# Substitutions in a minibinder against a SigE family sigma factor

Target, a SigE family RNA polymerase sigma factor from Actinomycetes (possibly a single domain): MRLKKETVDLSFEDFARSVQPRLRRTAFVLSGDWHLAEDLTQTCLAKVFAAWGRVSRMESPDAYARRVLYRSFVDETRRSRWREWLGASAEVPERPSAESDPVLRMTLVQALGQLSAGRRAVLVLRFWEDLSVDQTAEVLGCTAGTVKSQTARGLSSMRRLLGGTALEEASAHGAGARGRWEW

Starting binder, 73 residues: PLDDFDEDDEAELLVFFAMIYYESLSDDDDDDDDDDRAERIARTLRLLYALSGGNRPLYRRARRRFMRAVRRR

Structure prediction before any mutation:
């Protein structure tokens, strides 16, 4: 066996173990469903594995894996199977007897799920990954103008979807009535 | 292994929601005065507190990250 200079190459198994929890959570934020999130994560890791020889020598294998995750999400939603599953093709009005949702977090996840896949991906990249407009455009393979317009449209849709919900009530009436607000 | 978020990831999720909500309150993004911005922050912090469900360490971590993100924008 010959030792190379800088002999520490990260194995795919160690890399996957280190990034999988974050990839799964991001996939859940994207899809709103743990089963789809698992499928997306496994697809992402399989693609990274297939390219591991090249990826392991990059400056940021983590950034590459994230890019693969988002690109795979967009691609899967274009294959229409995911669109039907995610409700992204629901031009047909949903029945909206939104049952009481005792968890404010799920209200937000459900509202995100009503956005188109493109708008959802842009919001997640901009605000979950905290990427700039230009960085988001690079990840998604689109223009900065597209990212700006999809961000604005996504935020407008979220404002509309969240209006009149328990979430808006919490923001208006939550701890403010307690007389002390922890800053 | 379970799918649960750990505490730091839970704070990140709350910050994601907080940023979405905060940004959704702005009609014209570039003409905020200090009072309008302060009100948006206060509303968002009330939401963040509610989302934390009484977990004060979680609330404090999420608040810190949220305020840092708001200052960058």
């Amino acid at each position: 066996m010959r030792l190379k200079k800088e002999t520490v190459d990260l194995s795919f198994e160690d890399f996957a173990r280190s990034v999988q929890p974050r990839l799964r959570r991001t996939a859940f934020v994207l899809s709103g469903d743990w089963h789809l999130a698992e499928d997306l994560t496994q697809t992402c890791l399989a693609k990274v594995f297939a390219a591991w020889g090249r990826v392991s020598r990059m400056e940021s294998p983590d950034a590459y894996a994230r890019r693969v995750l988002y690109r795979s999400f967009v691609d899967e939603t274009r294959r229409s199977r995911w669109r039907e599953w995610l409700g992204a093709s629901a031009e047909v009005p949903e029945r909206p007897s939104a049952e009481s949702d005792p968890v404010l977090r799920m209200t937000l996840v459900q509202a995100l799920g009503q956005l188109s896949a493109g708008r959802r991906a842009v919001l997640v990249l901009r605000f979950w990954e905290d990427l700039s407009v230009d960085q988001t455009a690079e990840v998604l393979g689109c223009t900065a103008g597209t990212v700006k317009s999809q961000t604005a449209r996504g935020l407008s849709s979220m404002r509309r979807l969240l209006g009149g919900t328990a979430l808006e009530e919490a923001s208006a009436h939550g701890a403010g009535a307690r007389g002390r607000w922890e800053w | 292994p379970l799918d649960d978020f750990d505490e730091d990831d839970e704070a990140e999720l709350l910050v994601f929601f907080a940023m979405i909500y905060y940004e959704s309150l702005s009609d014209d993004d570039d003409d905020d005065d200090d009072d309008d911005r302060a009100e948006r922050i206060a509303r968002t912090l009330r939401l963040l507190y509610a989302l934390s469900g009484g977990n004060r360490p979680l609330y404090r971590r999420a608040r810190r990250r949220f305020m840092r993100a708001v200052r960058r924008r």

The binder has three helices. Helix 1 lies against a hydrophobic target surface that includes Val29, Leu108, Val124, Phe127, Trp128 and Met158, bordered by Arg22, Arg25, Arg105 and Arg159. Helices 2 and 3 meet the target's C-terminal segment, which ends in Trp181, Glu182 and Trp183.

All structures and effects on binding are computed rather than measured. Each design is made from, and compared with, the best so far, called the incumbent.

## Helices 1 and 2 on the target's aromatic and aliphatic surfaces

The substitution p.Tyr49Trp leaves predicted affinity essentially unchanged. In binder helix 2, Tyr49 hydrogen-bonds to target Arg178 and rests against Arg178 and Trp181, whereas tryptophan finds no lasting partner. The tyrosine's contacts therefore seem dispensable in this pose, and the starting binder remains the incumbent.

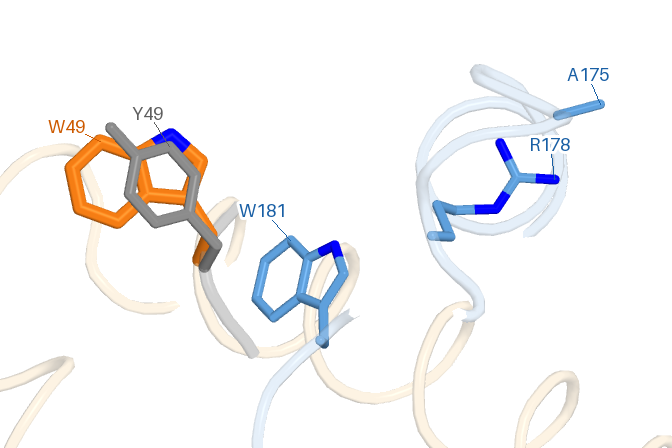
The site of p.Tyr49Trp, with the old side chain in gray, the new one in orange, and target Ala175, Arg178 and Trp181 in blue. Each close-up shows one of several predicted models, with close polar atoms joined by dashes; a bond that most other predictions lack is treated as absent in the text.

Together, p.Phe16Pro and p.Leu25Ser are strongly disfavored by the calculation. In helix 1, Phe16 sits among target Val29, Leu112, Val124, Phe127 and Trp128, while binder Leu25 only grazes target Arg159. The altered binder cannot be placed reliably. Proline plausibly removes aromatic packing and disturbs the helix, although this design does not separate the substitutions.

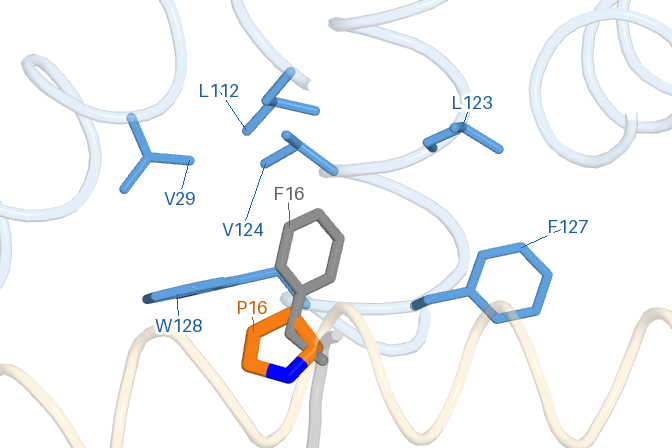
The site of p.Phe16Pro among target Val29, Leu112, Val124, Phe127 and Trp128.

Combining p.Leu14Ile with p.Leu51Ala makes no appreciable difference to predicted affinity. Binder Leu14 touches target Arg105, but isoleucine makes no persistent contact here. In helix 2, Leu51 meets target Leu104, Arg105 and Leu108, with a backbone hydrogen bond to Arg105; alanine retains only Leu104. The lost packing appears tolerable, but the pair is not kept.

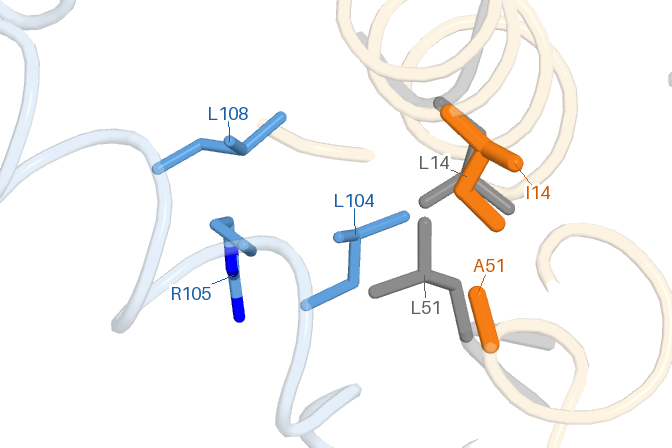
The sites of p.Leu51Ala and p.Leu14Ile near target Leu104, Arg105 and Leu108.

With p.Leu13Asn, predicted affinity decreases. Leu13 of helix 1 lies against target Trp128, and the asparagine variant has no well-defined binding mode. A polar amide, which is costly to strip of water, is probably a poor partner for this indole surface.

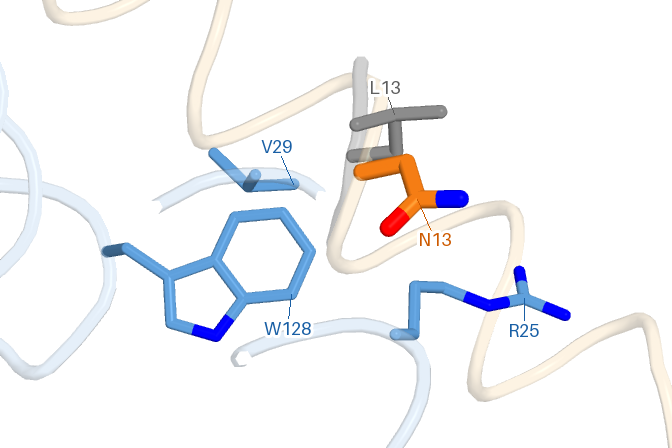
The site of p.Leu13Asn with target Arg25, Val29 and Trp128.

The calculation disfavors p.Phe16Leu. Phenylalanine occupies the hydrophobic patch around target Val124, Phe127 and Trp128, whereas leucine leaves the binder's placement uncertain. Because leucine is nonpolar and suits helices, the loss suggests that the size or flat shape of the ring matters.

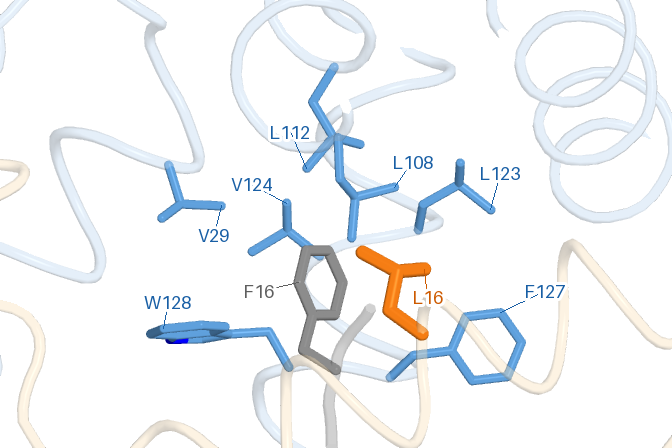
The site of p.Phe16Leu among target Val29, Leu108, Val124, Phe127 and Trp128.

## The polar rim

Predicted affinity holds level with p.Asp3Phe. Asp3, in the binder's N-terminal loop, has no regular partner, while phenylalanine reaches target Trp34 and Glu94. The cost of ordering a loop may offset the added packing, and the substitution is not retained.

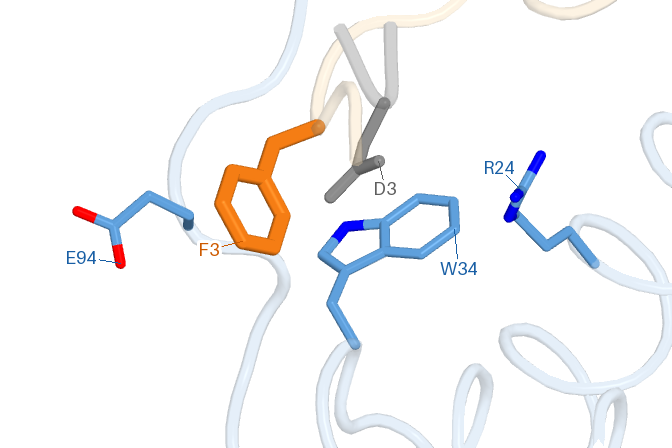
The site of p.Asp3Phe near target Arg24, Trp34 and Glu94.

The pair p.Ser24Trp and p.Arg60Thr is neutral in the calculation. Ser24 of helix 1 touches target Arg159 and makes a backbone hydrogen bond to it; tryptophan lacks that bond but spreads over target Arg159, Leu162 and Leu167. In helix 3, threonine gives up the marginal contact of Arg60 with target Glu182. Elsewhere, binder Pro1 and Phe5 gain target Trp34 and Phe28, respectively, while binder Ile20 loses target Leu123. Gains and losses may cancel, and the incumbent stands.

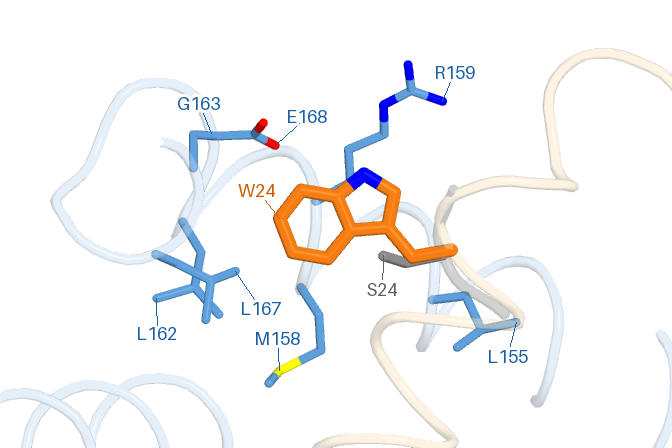
The site of p.Ser24Trp with target residues including Arg159, Leu162 and Leu167.

For p.Arg43Lys, predicted affinity is about the same. Arg43 of helix 2 merely brushes target Glu168 and Ser171, and lysine engages nothing consistently. Exchanging one cation for another at so peripheral a position probably matters little.

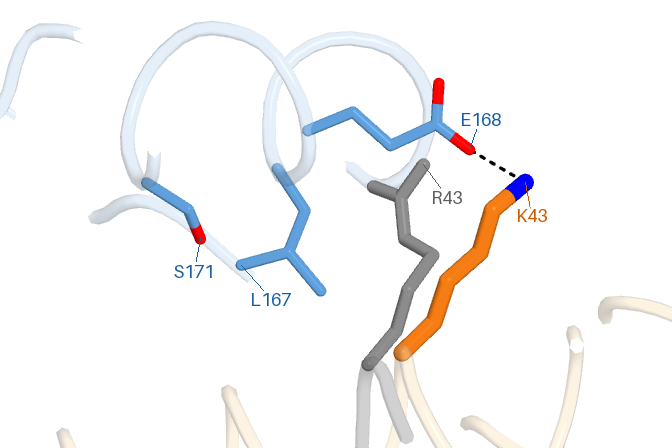
The site of p.Arg43Lys near target Leu167, Glu168 and Ser171.

The calculation is indifferent to p.Glu10Trp. The salt bridge from Glu10 of helix 1 to target Arg105 gives way to tryptophan packing against the same arginine. Binder Leu2, Phe16 and Phe17 gain target Val109, Leu123 and Met158, respectively, while binder Tyr21 and Arg46 lose hydrogen bonds to target Ser171. The exchange appears even and is not adopted.

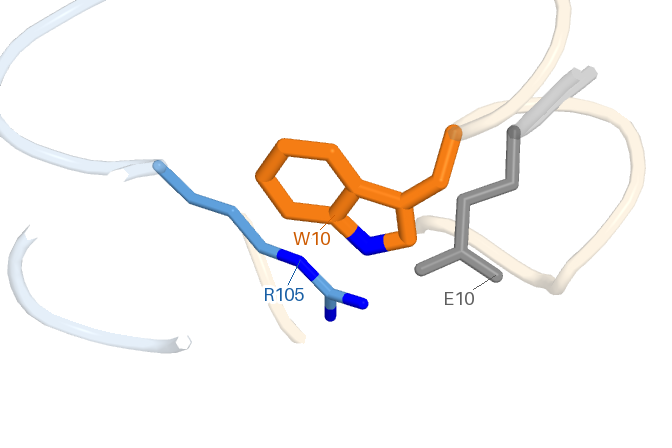
The site of p.Glu10Trp beside target Arg105.

Introducing p.Glu12Val decreases predicted affinity. Glu12 of helix 1 forms a salt bridge with target Arg22 and leans on target Trp128; with valine, no dependable pose emerges. Loss of the charge pair is a likely cause, perhaps compounded by valine's low helix propensity.

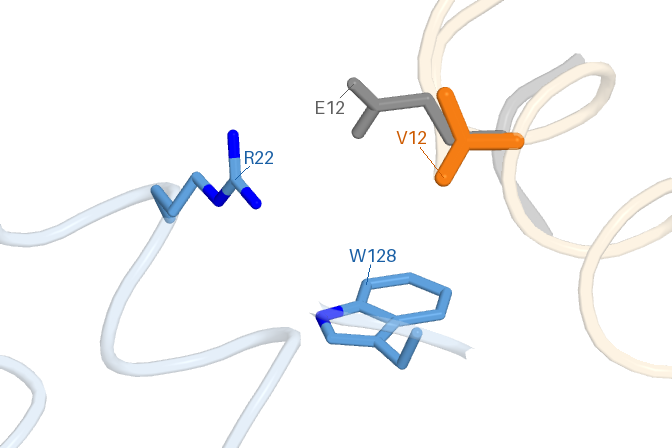
The site of p.Glu12Val with target Arg22 and Trp128.

With p.Asp9Gln and p.Leu14Ile, both in helix 1, predicted affinity increases. Glutamine stays against target Arg25 without aspartate's salt bridge, and isoleucine preserves leucine's contact with target Arg105. Binder Phe17, Tyr21 and Ala50 gain target Met158, Leu162 and Ala170, respectively, as the hydrogen bonds to target Ser171 disappear. The added nonpolar packing may explain the gain. Although p.Leu14Ile also occurs in an earlier neutral pair, neither substitution is tested alone. Both pass into the new incumbent.

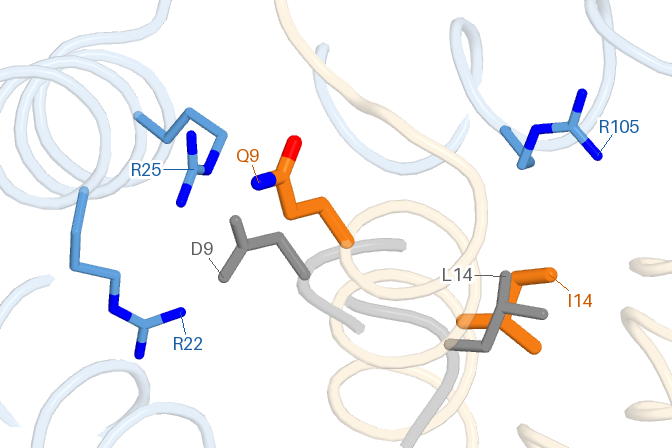
The sites of p.Asp9Gln and p.Leu14Ile with target Arg22, Arg25 and Arg105.

## The binder's N-terminal loop and the surface around target Trp128

Predicted affinity decreases sharply with p.Asp4Met and p.Phe16Val. Binder Asp4 has no stable contact to lose, whereas Phe16 lies in the target's hydrophobic patch, and the variant cannot be positioned with confidence. Given the result for leucine at position 16, the still smaller valine is the likelier cause, although methionine may contribute.

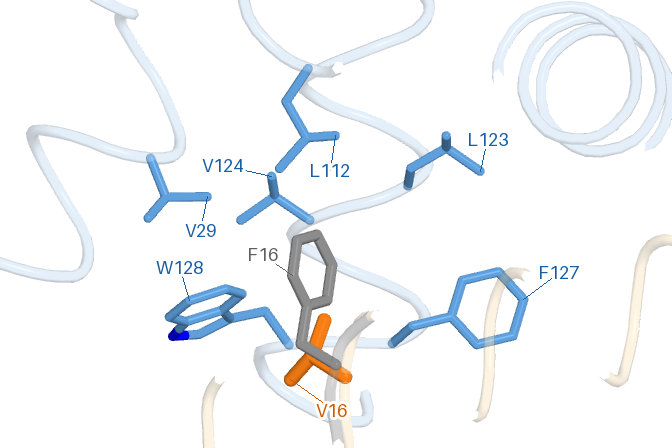
The site of p.Phe16Val among target Val29, Leu112, Val124, Phe127 and Trp128.

The substitution p.Glu12Leu is disfavored by the calculation. Leucine maintains the contact with target Trp128 but cannot pair with target Arg22. Since leucine favors helices, the missing charge offers the simplest explanation for both this result and that of valine at position 12.

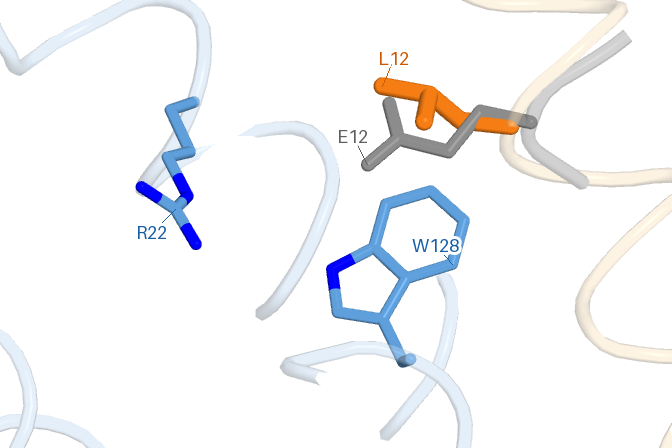
The site of p.Glu12Leu with target Arg22 and Trp128.

A design carrying p.Glu12Pro and p.Arg72Asp has lower predicted affinity. Proline still touches target Trp128, but the bridge to target Arg22 is gone. In helix 3, Arg72 pairs with target Asp130, whereas aspartate carries the same charge as that partner and makes no sustained contact. Either lost salt bridge, or helix strain from proline, could be responsible.

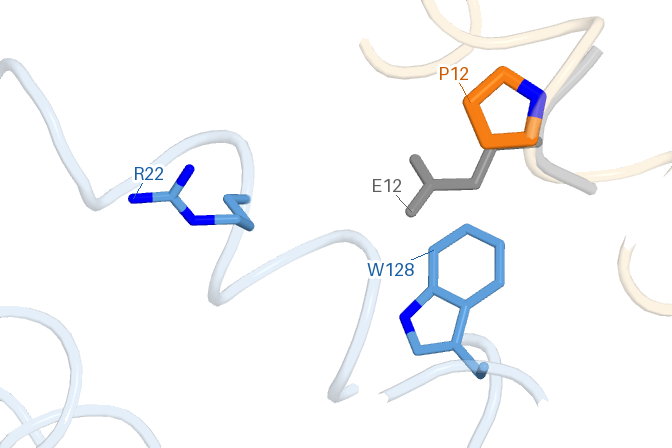
The site of p.Glu12Pro with target Arg22 and Trp128.

The calculation favors p.Asp4Gly. Aspartate has no settled partner, and glycine only skims target Arg25. Binder Tyr21 also loses target Leu167, and binder Arg56 loses its salt bridge to target Glu182. These contacts do not explain the gain, though extra freedom in the loop might. Gly4 joins Gln9 and Ile14 in the incumbent.

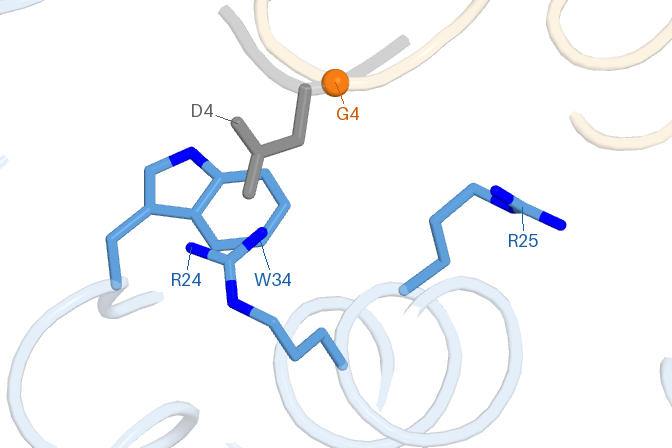
The site of p.Asp4Gly near target Arg24, Arg25 and Trp34.

## The target's C-terminal segment

With p.Arg46Pro and p.Arg56Pro, predicted affinity increases greatly. In helix 2, Arg46 contacts target Trp181, whereas proline nestles against target Ala166, Glu169, Ala170 and Trp183. Position 56, in helix 3, has no consistent contact before or after. The binder also shifts: its Leu2 gains target Arg105, its Leu13 trades target Val109 for Val29 and Leu104, and its Glu10 and Ile14 release target Arg105. The compact ring at position 46 may let the helices approach differently, but either proline could reshape the backbone, so the credit belongs to the pair. Both are retained.

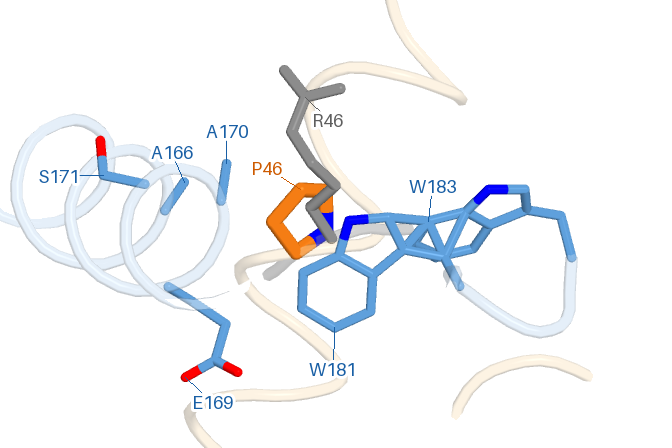
The site of p.Arg46Pro among target Ala166, Glu169, Ala170, Trp181 and Trp183.

## The complete interface

The best design overall: PLDGFDEDQEAELIVFFAMIYYESLSDDDDDDDDDDRAERIARTLPLLYALSGGNPPLYRRARRRFMRAVRRR

It carries p.Asp4Gly, p.Asp9Gln, p.Leu14Ile, p.Arg46Pro and p.Arg56Pro. The calculation strongly favors it over the starting binder and models its interface with confidence.

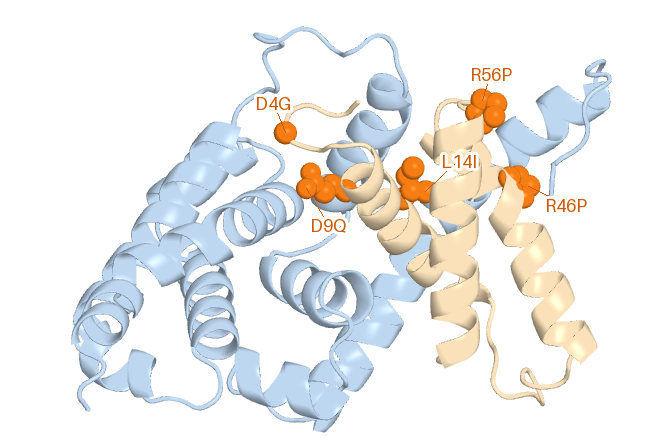
The whole final complex, with the target in pale blue, the binder in pale orange and side chains that differ from the start as orange spheres.

The predictions favor a binder whose first helix presents a broad hydrophobic face. The clearest preferences are a large aromatic at position 16 against target Val124, Phe127 and Trp128, a nonpolar side chain at 13, and an acidic one at 12 to pair with target Arg22. Binder Phe17, Ile20 and Tyr21 extend this face toward target Met158 and Leu162, although they are not varied.

The calculation also favors glycine at binder position 4, Gln9 together with Ile14, and Pro46 together with Pro56, with Pro46 lying against the target's C-terminal segment. Introducing bulky aromatics at positions 3, 10, 24 or 49 brings no predicted benefit in the designs tried. The changes to avoid, on these predictions, are shrinking Phe16, making position 13 polar and removing the charge at position 12.